Nanobody substitutions against a Massilia DUF600 protein

The target, a DUF600 domain-containing protein from an unclassified Massilia, presents charged, polar and greasy side chains close together across helix, strand and loop. A binder must bury nonpolar surface here without leaving polar groups unpaired. All structures and binding outcomes below are computed estimates, and none has been measured.

Target: MNQTMSEEFYQKIGSEALSWVEDYGGKMLVYAELDDGFIAASMVYESKTPGEATFKFCPSELQDVITSFWENWNKTAGNKTWKVLIYLINSDDFSIDLIYPDQIDPNETATDRRTRIFKSHFPSSRIDYSDPELDDDN

Starting nanobody: QVQLAESGGGLVQPGGSLRLSCSASGGSGRIISMGWYRQAPGKQRELVASIKILIAGGTNYADSVKGRFTISRDNVEKRVYLEMNNLKPEDTAVYYCNAKQLGARYWGQGTQVTVSS

Here is the predicted structure of the unmutated complex.
Amino acid sequence: MNQTMSEEFYQKIGSEALSWVEDYGGKMLVYAELDDGFIAASMVYESKTPGEATFKFCPSELQDVITSFWENWNKTAGNKTWKVLIYLINSDDFSIDLIYPDQIDPNETATDRRTRIFKSHFPSSRIDYSDPELDDDN
Amino acid sequence: QVQLAESGGGLVQPGGSLRLSCSASGGSGRIISMGWYRQAPGKQRELVASIKILIAGGTNYADSVKGRFTISRDNVEKRVYLEMNNLKPEDTAVYYCNAKQLGARYWGQGTQVTVSS
Repeated sequence: MNQTMSEEFYQKIGSEALSWVEDYGGKMLVYAELDDGFIAASMVYESKTPGEATFKFCPSELQDVITSFWENWNKTAGNKTWKVLIYLINSDDFSIDLIYPDQIDPNETATDRRTRIFKSHFPSSRIDYSDPELDDDN
Repeated sequence: QVQLAESGGGLVQPGGSLRLSCSASGGSGRIISMGWYRQAPGKQRELVASIKILIAGGTNYADSVKGRFTISRDNVEKRVYLEMNNLKPEDTAVYYCNAKQLGARYWGQGTQVTVSS
């Protein structure tokens, strides 16, 4: 995959994620873990109310975009298969971190890894896990 | 890359009205927000109005145009309008359409609005 194709996926992931949030305060993190035939994706975003953030499971539309990125990445010669995507949106900008299997602590569960990453990026926010409005529960 | 095309500028008397239109084409991904800026001779470019496209969050206006100007979009997502009512000589400027994606901003070529008796 050339740089232009990766940039196209980065735009698609970010814009899809933004289309699914309400009362958005300007900061969001999408966490996705992938394997063959498997995706578990969730996100946290700040509300317009300072110190408040909302957890959501990612809708199937967003999971499909992330899966397409992962599949196209794996088809590119020379690319190493990543396992975790961390997609941060802050104001009008974004950053991406790809975590490879050799960077994953085998003694840390996927749930604990996700929770640690959300807490590290939202250290001053109370994250509300009570909103199950999406039909894709993981 | 997103390309923007403005239309609707012109010469109008004080108290008159104009409607600017901006269409967006090209690029990958979706536009997060669009808006209008203006620049009068010898002044810096300033925000006039903006509207969120992807996110619910509404509109934003410069204080100098509140109650007189209205930004809106059609349901197609790639066109925005600026309705300008009760125009004043101080509204004279080149008006630029702006569109935002994550990590990128795009500008139109500008359309002249002149308010003069």

Numbering is sequential along each chain, not by an antibody scheme. Substituted residues belong to the binder, and their contact partners to the target. Each mutant is built on and compared with the template, the best design so far. The initial template has no reliable modelled pose.

1. Ile55→Val/Gln101→Tyr/Leu102→Tyr alters CDR2 and CDR3, where no contacts can yet be assigned. Carrying these substitutions, the binder is predicted to interact more weakly than the template. It still has no settled pose, so contacts offer no explanation.

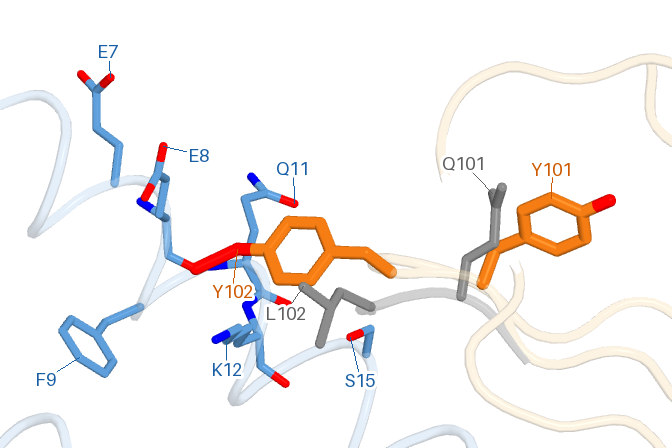
Overlay of Gln101→Tyr/Leu102→Tyr near target Gln11, Lys12 and Ser15, with old side chains gray, new ones orange and target residues blue. Throughout, dashed lines are the polar contacts of just the one model drawn; the description keeps to bonds found in a majority of the models.

2. Arg30→Ala/Leu54→Lys/Gly103→Arg changes a residue in each CDR, again without known contacts. The computed call is that binding is sharply up. A pose emerges: Ala30 rests on target Glu16, Lys54 forms a salt bridge to Glu16 and lies against Ser19 and Trp20, and Arg103 pairs with Asp93 while packing on Asp92 and Phe94. Well-placed positive charges plausibly suit this acidic surface, though no substitution is isolated. This mutant becomes the template.

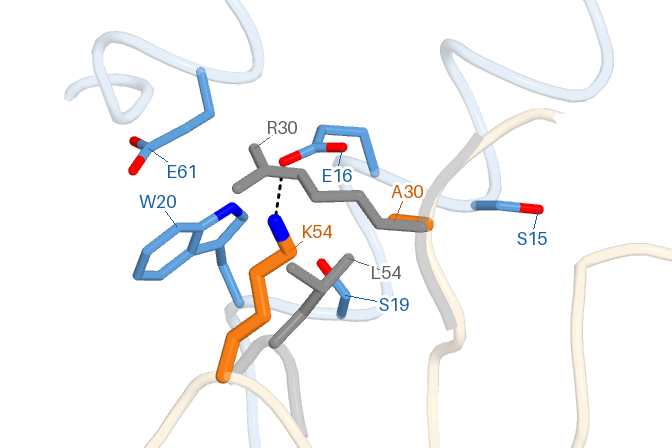
Overlay of Arg30→Ala/Leu54→Lys near target Glu16, Ser19 and Trp20.

3. Gly29→Arg/Leu102→Val replaces a CDR1 glycine grazing target Lys12 and a CDR3 leucine that covers Gly14, Ser15, Asp92 and Phe94, with a backbone hydrogen bond to Ser15. The pair greatly impairs predicted binding, and the pose becomes uncertain. Arginine may repel Lys12, or valine may lack leucine's reach.

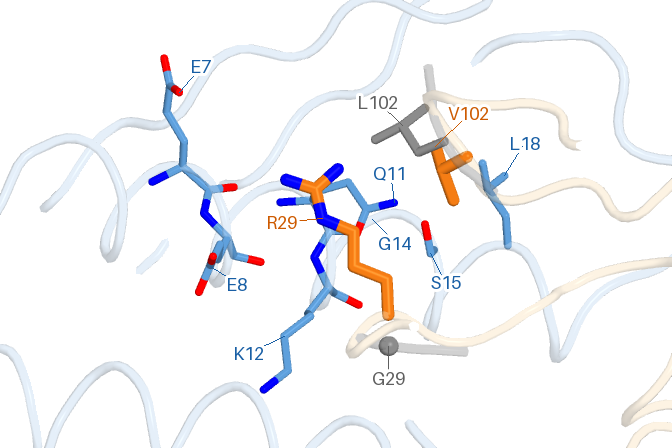
Overlay of Gly29→Arg/Leu102→Val near target Lys12, Gly14 and Ser15.

4. Ser28→Lys/Lys54→Ser changes a CDR1 serine brushing target Gln11 and Lys12, and the lysine paired with Glu16. With both, the modelled interaction is far weaker than the template's. No dependable pose remains, perhaps because serine cannot replace the salt bridge or because the added lysine sits near Lys12.

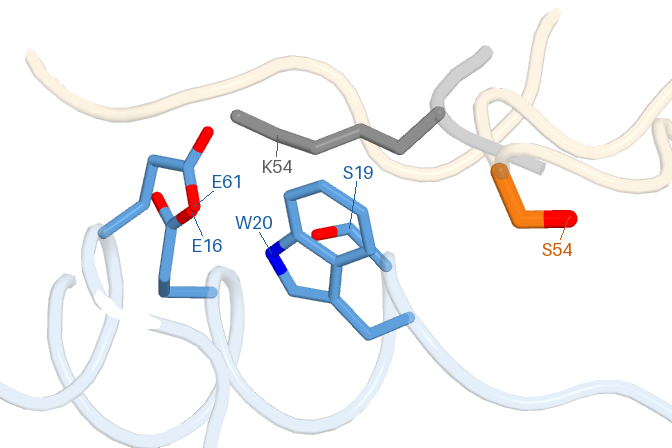
Overlay of Lys54→Ser near target Glu16, Ser19 and Trp20.

5. Gly29→Asn/Ala104→Val enlarges the glycine beside target Lys12 and a CDR3 alanine with no lasting contact. The prediction here is that binding is up. Asn29 hydrogen-bonds to Lys12 and packs against it, while Val104 skims Gln11 and Asp92. A neutral acceptor probably suits that lysine, although valine may also contribute. Both carry forward in the template.

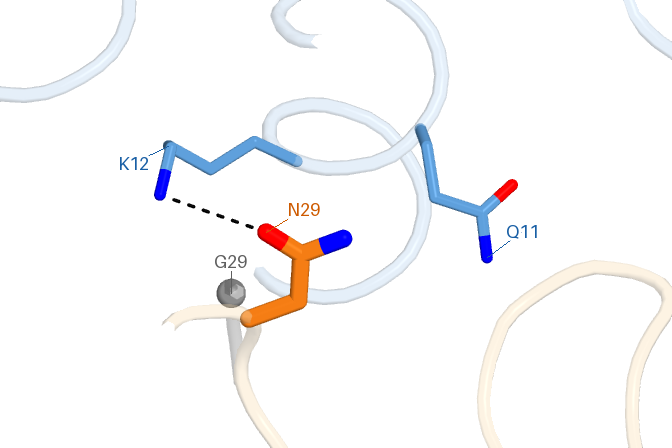
Close-up of Gly29→Asn with target Gln11 and Lys12.

6. Ile32→Phe/Arg103→Leu replaces a CDR1 isoleucine lying on target Ser15, Leu18 and Ser19, and the arginine engaging Asp92, Asp93 and Phe94. Together they severely impair computed binding. The model finds no convincing pose. Leucine cannot pair with Asp93, and phenylalanine may crowd the helix.

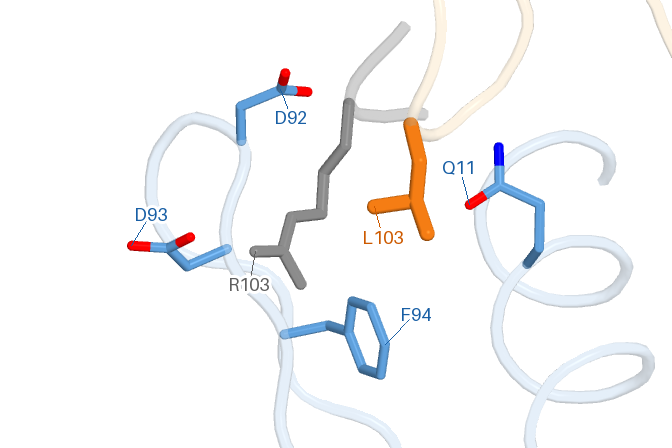
Overlay of Arg103→Leu near target Asp92, Asp93 and Phe94.

7. Ser28→Trp/Leu102→Gln alters a serine now hydrogen-bonded to target Lys12 and the leucine spanning Gly14 to Phe94. This binder is expected to hold the target far more weakly than the template does. Its placement is unresolved, possibly because glutamine brings a polar amide onto a greasy patch, or because tryptophan is too bulky.

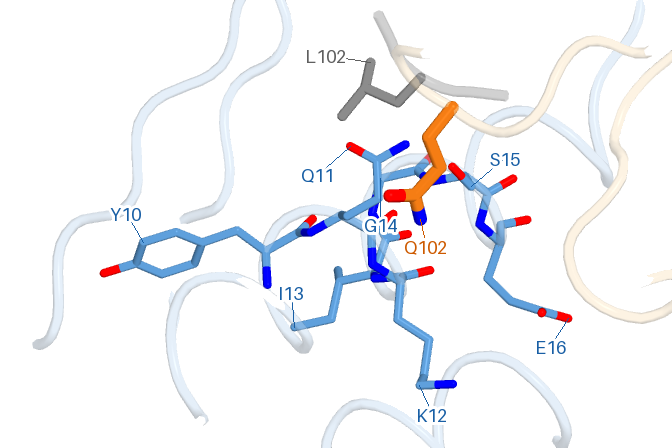
Overlay of Leu102→Gln near target Gln11, Gly14 and Ser15.

8. Ser28→Met/Val104→Ala changes the same serine and reverts the valine that skims target Gln11 and Asp92. Predicted binding is steeply down. Neither new residue makes steady contact, and binder Ile32 loses Ser19 while Arg103 loses Asp92. These peripheral positions may help seat their loops, but their shares cannot be separated.

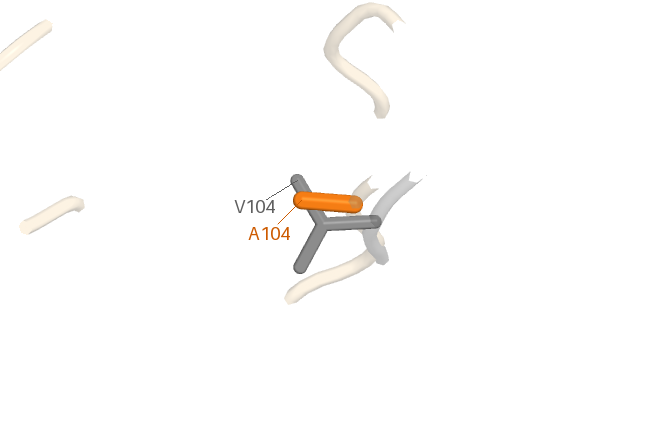
Overlay of Val104→Ala, with no target residue near enough to draw.

9. Lys52→Gln/Lys100→Leu removes a CDR2 lysine hydrogen-bonded to the backbone of target Leu18 and Val21, and a CDR3 lysine paired with Asp92. The combination greatly weakens modelled binding. The nanobody sits differently, with Gln52 only grazing Gln11 and Ser15 and Leu100 making no stable contact. The lysines probably help fix its orientation.

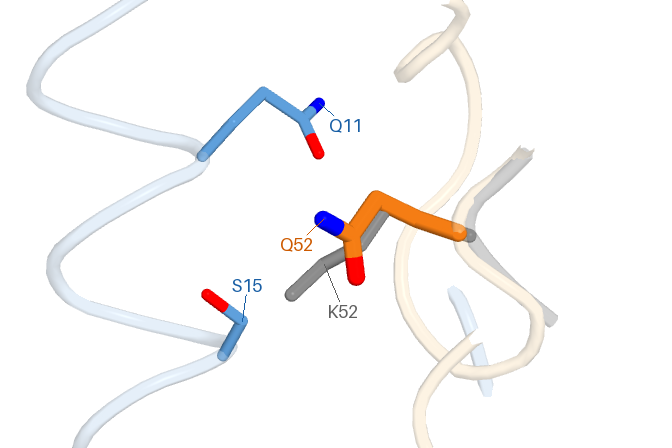
Overlay of Lys52→Gln near target Gln11 and Ser15.

10. Asn29→Leu/Lys54→Tyr/Leu102→Ser replaces the partners of target Lys12, Glu16 and Phe94, respectively. The predicted interaction is much weaker than the template's, with no trustworthy pose. Losing the hydrogen bond, the salt bridge or the nonpolar packing could each account for it.

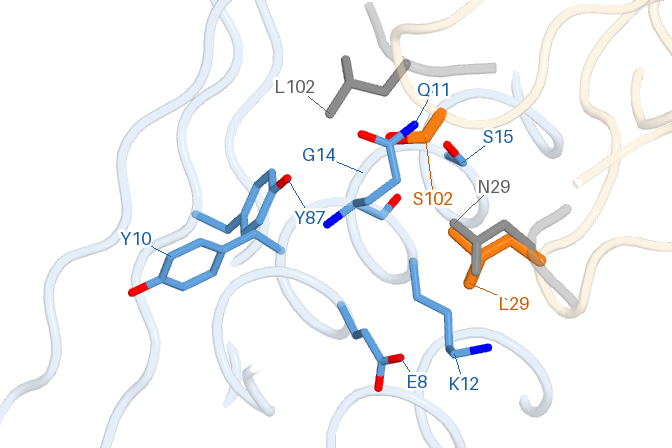
Overlay of Asn29→Leu/Leu102→Ser near target Lys12, Gly14 and Ser15.

11. Lys52→Arg/Leu102→Ile makes conservative changes to the lysine at the backbone of target Leu18 and Val21 and the leucine over Gly14 and Phe94. The computed verdict is that binding is far down, and the pose is no longer reliable. Charge and hydrophobicity are preserved, so shape probably matters at one or both positions.

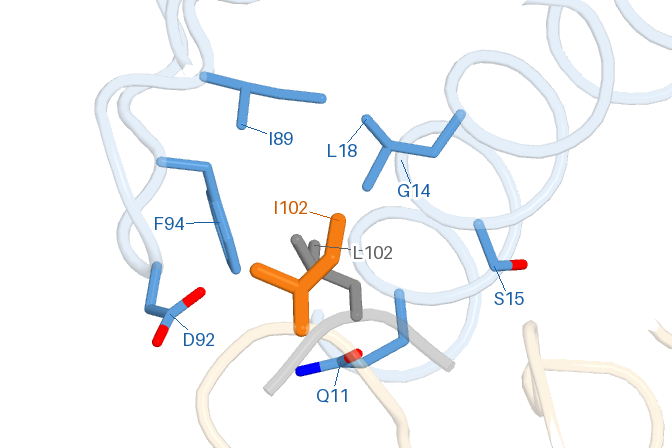
Close-up of Leu102→Ile with target Gly14, Leu18, Ile89 and Phe94.

12. Gly57→Gln/Leu102→Tyr changes a CDR2 glycine just reaching target Glu22, along with the same leucine. The pair badly impairs predicted binding and leaves the placement uncertain. Tyrosine may be too large here. Smaller, polar, β-branched and aromatic replacements all accompany losses, suggesting a specific fit for leucine, though none is tested alone.

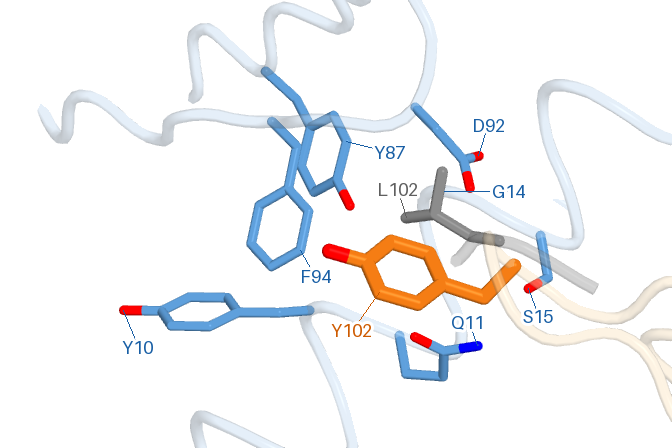
Overlay of Leu102→Tyr near target Gly14, Asp92 and Phe94.

13. Ala30→Ser/Ile32→Leu/Lys54→Leu alters residues lying along the target helix at Ser15, Glu16, Leu18, Ser19 and Trp20. Carrying these, the binder forms a far weaker modelled interaction than the template. No firm pose survives. Loss of the lysine's charge is a likely contributor, consistent with the other replacements at 54.

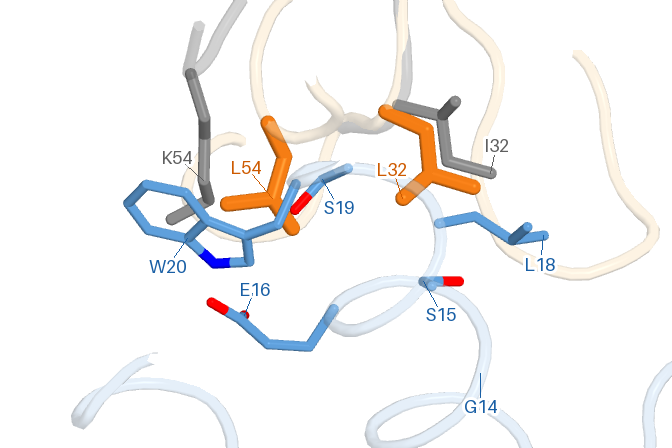
Overlay of Ile32→Leu/Lys54→Leu near target Glu16, Leu18 and Ser19.

14. Ile31→Tyr/Gly57→Asp/Gln101→Trp changes residues that lightly touch target Ser19, Glu22, and Gln11 with Ser15, respectively. The call is that predicted binding is heavily down, without a credible pose. The rings may not fit against the helix, and aspartate may repel Glu22.

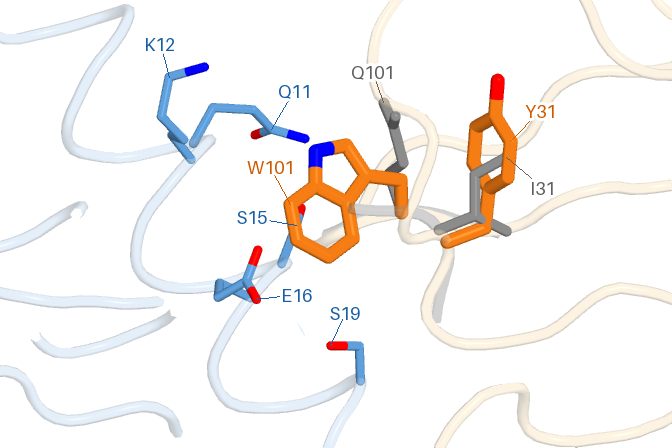
Overlay of Ile31→Tyr/Gln101→Trp near target Gln11, Ser15 and Ser19.

15. Ser28→Val/Gln101→Ile replaces the serine bonded to target Lys12 and the glutamine brushing Gln11 and Ser15. This pair improves computed binding. Val28 has no steady partner, while Ile101 packs on Ser15 and hydrogen-bonds through its backbone to Gln11. The pose shifts: binder Asn29 trades Lys12 for Ser19, Ala30 trades Glu16 for Ser15 and Ser19, and Ile32 leaves Ser15. Compact branched residues may seat the loops better, though neither earns credit alone. This is the new template.

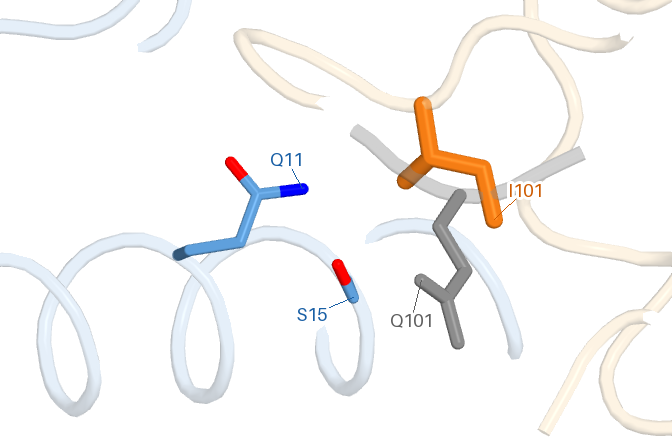
Close-up of Gln101→Ile with target Gln11 and Ser15.

16. Lys54→Val/Ala56→Asp changes a CDR2 alanine without steady contacts and the lysine, which now bonds to the backbone of target Leu18 and Val21 and packs on Val21 and Tyr24. The mutant's predicted interaction is far weaker than the template's. Val54 keeps only Tyr24, Asp56 finds no partner, and binder Ala30, Ile32 and Ile55 lose Ser19, Leu18 and Tyr24, respectively. Valine cannot donate side-chain hydrogen bonds to the carbonyls at the helix end, and the added acid may compound the loss.

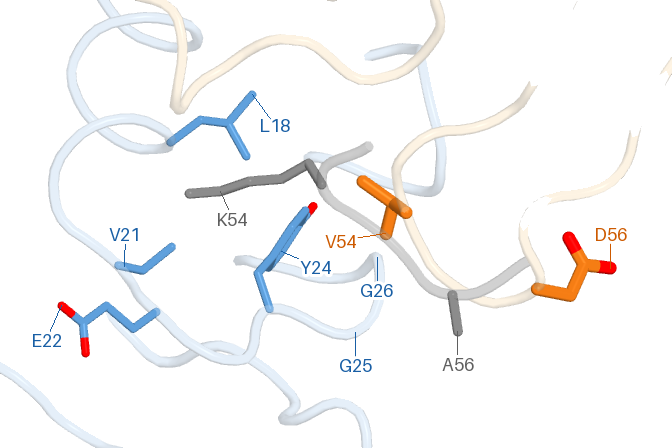
Close-up of Lys54→Val/Ala56→Asp with target Leu18, Val21 and Tyr24.

17. Val28→Ile/Ile32→Leu/Gly57→Pro changes the isoleucine on target Leu18 and Asp92, plus two residues with no persistent contact. The computed call is that binding is about flat. Leu32 keeps the same partners, and the others remain unengaged. Position 32 apparently accepts either isomer in this pose, hinting that the other substitutions hurt mutant 13. The template is unchanged.

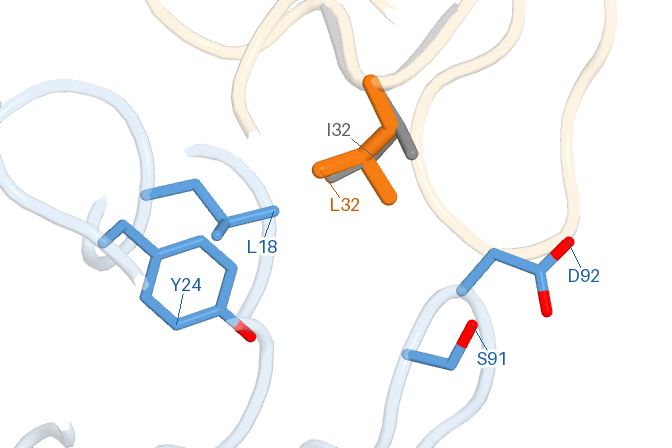
Close-up of Ile32→Leu with target Leu18 and Asp92.

18. Ala30→Gly/Ile101→Val/Arg103→Tyr trims two residues resting on target Ser15 and replaces the arginine, now salt-bridged to Glu7 and Asp93. The set strongly impairs predicted binding, and the pose becomes doubtful. Tyrosine, like leucine earlier, cannot supply those salt bridges, and reduced helix packing may add to the cost.

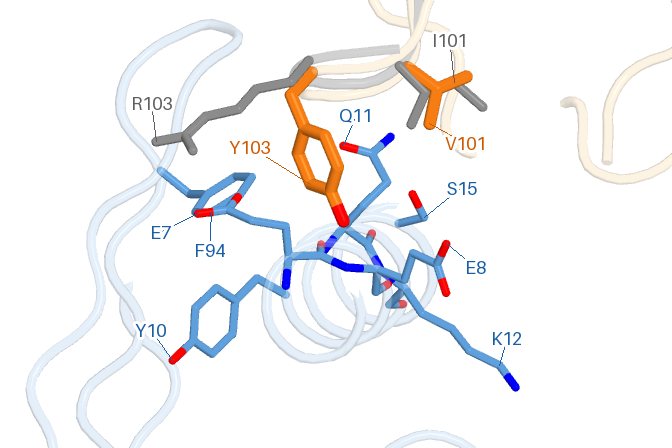
Overlay of Ile101→Val/Arg103→Tyr near target Glu7, Ser15 and Phe94.

The best design overall is mutant 15, carrying Ser28→Val/Gly29→Asn/Arg30→Ala/Leu54→Lys/Gln101→Ile/Gly103→Arg/Ala104→Val. It has a confidently modelled interface and is predicted to bind far better than the starting nanobody.

Final nanobody: QVQLAESGGGLVQPGGSLRLSCSASGGVNAIISMGWYRQAPGKQRELVASIKIKIAGGTNYADSVKGRFTISRDNVEKRVYLEMNNLKPEDTAVYYCNAKILRVRYWGQGTQVTVSS

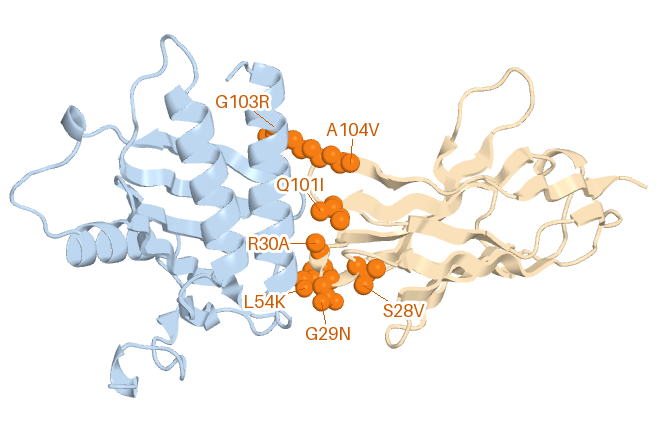
The final complex, with the target pale blue, the binder pale orange and side chains that differ from the start as orange spheres.

The predictions favor a nonpolar center held by well-placed positive charges. In CDR3, binder Leu102 covers target Gly14, Leu18, Ile89 and Phe94, reaching Asp92 and Asp93 too. Lys100 pairs with target Asp92, and Arg103 with Glu7 and Asp93, while Ile101 and Val104 lie against Ser15 and Gln11. In CDR2, Lys54 supplies a long, charged donor to the backbone of target Leu18 and Val21, and Ile55 packs on Tyr24. CDR1 fits the helix with compact Asn29 and Ala30 at target Ser19, and isoleucine or leucine at 32 against Leu18.

The predictions argue against reshaping Leu102, removing the charge at binder positions 54, 100 or 103, forcing aromatic rings against the helix, or adding acids to CDR2. Since every mutant combines substitutions, these preferences remain inferences, best supported at 54 and 102.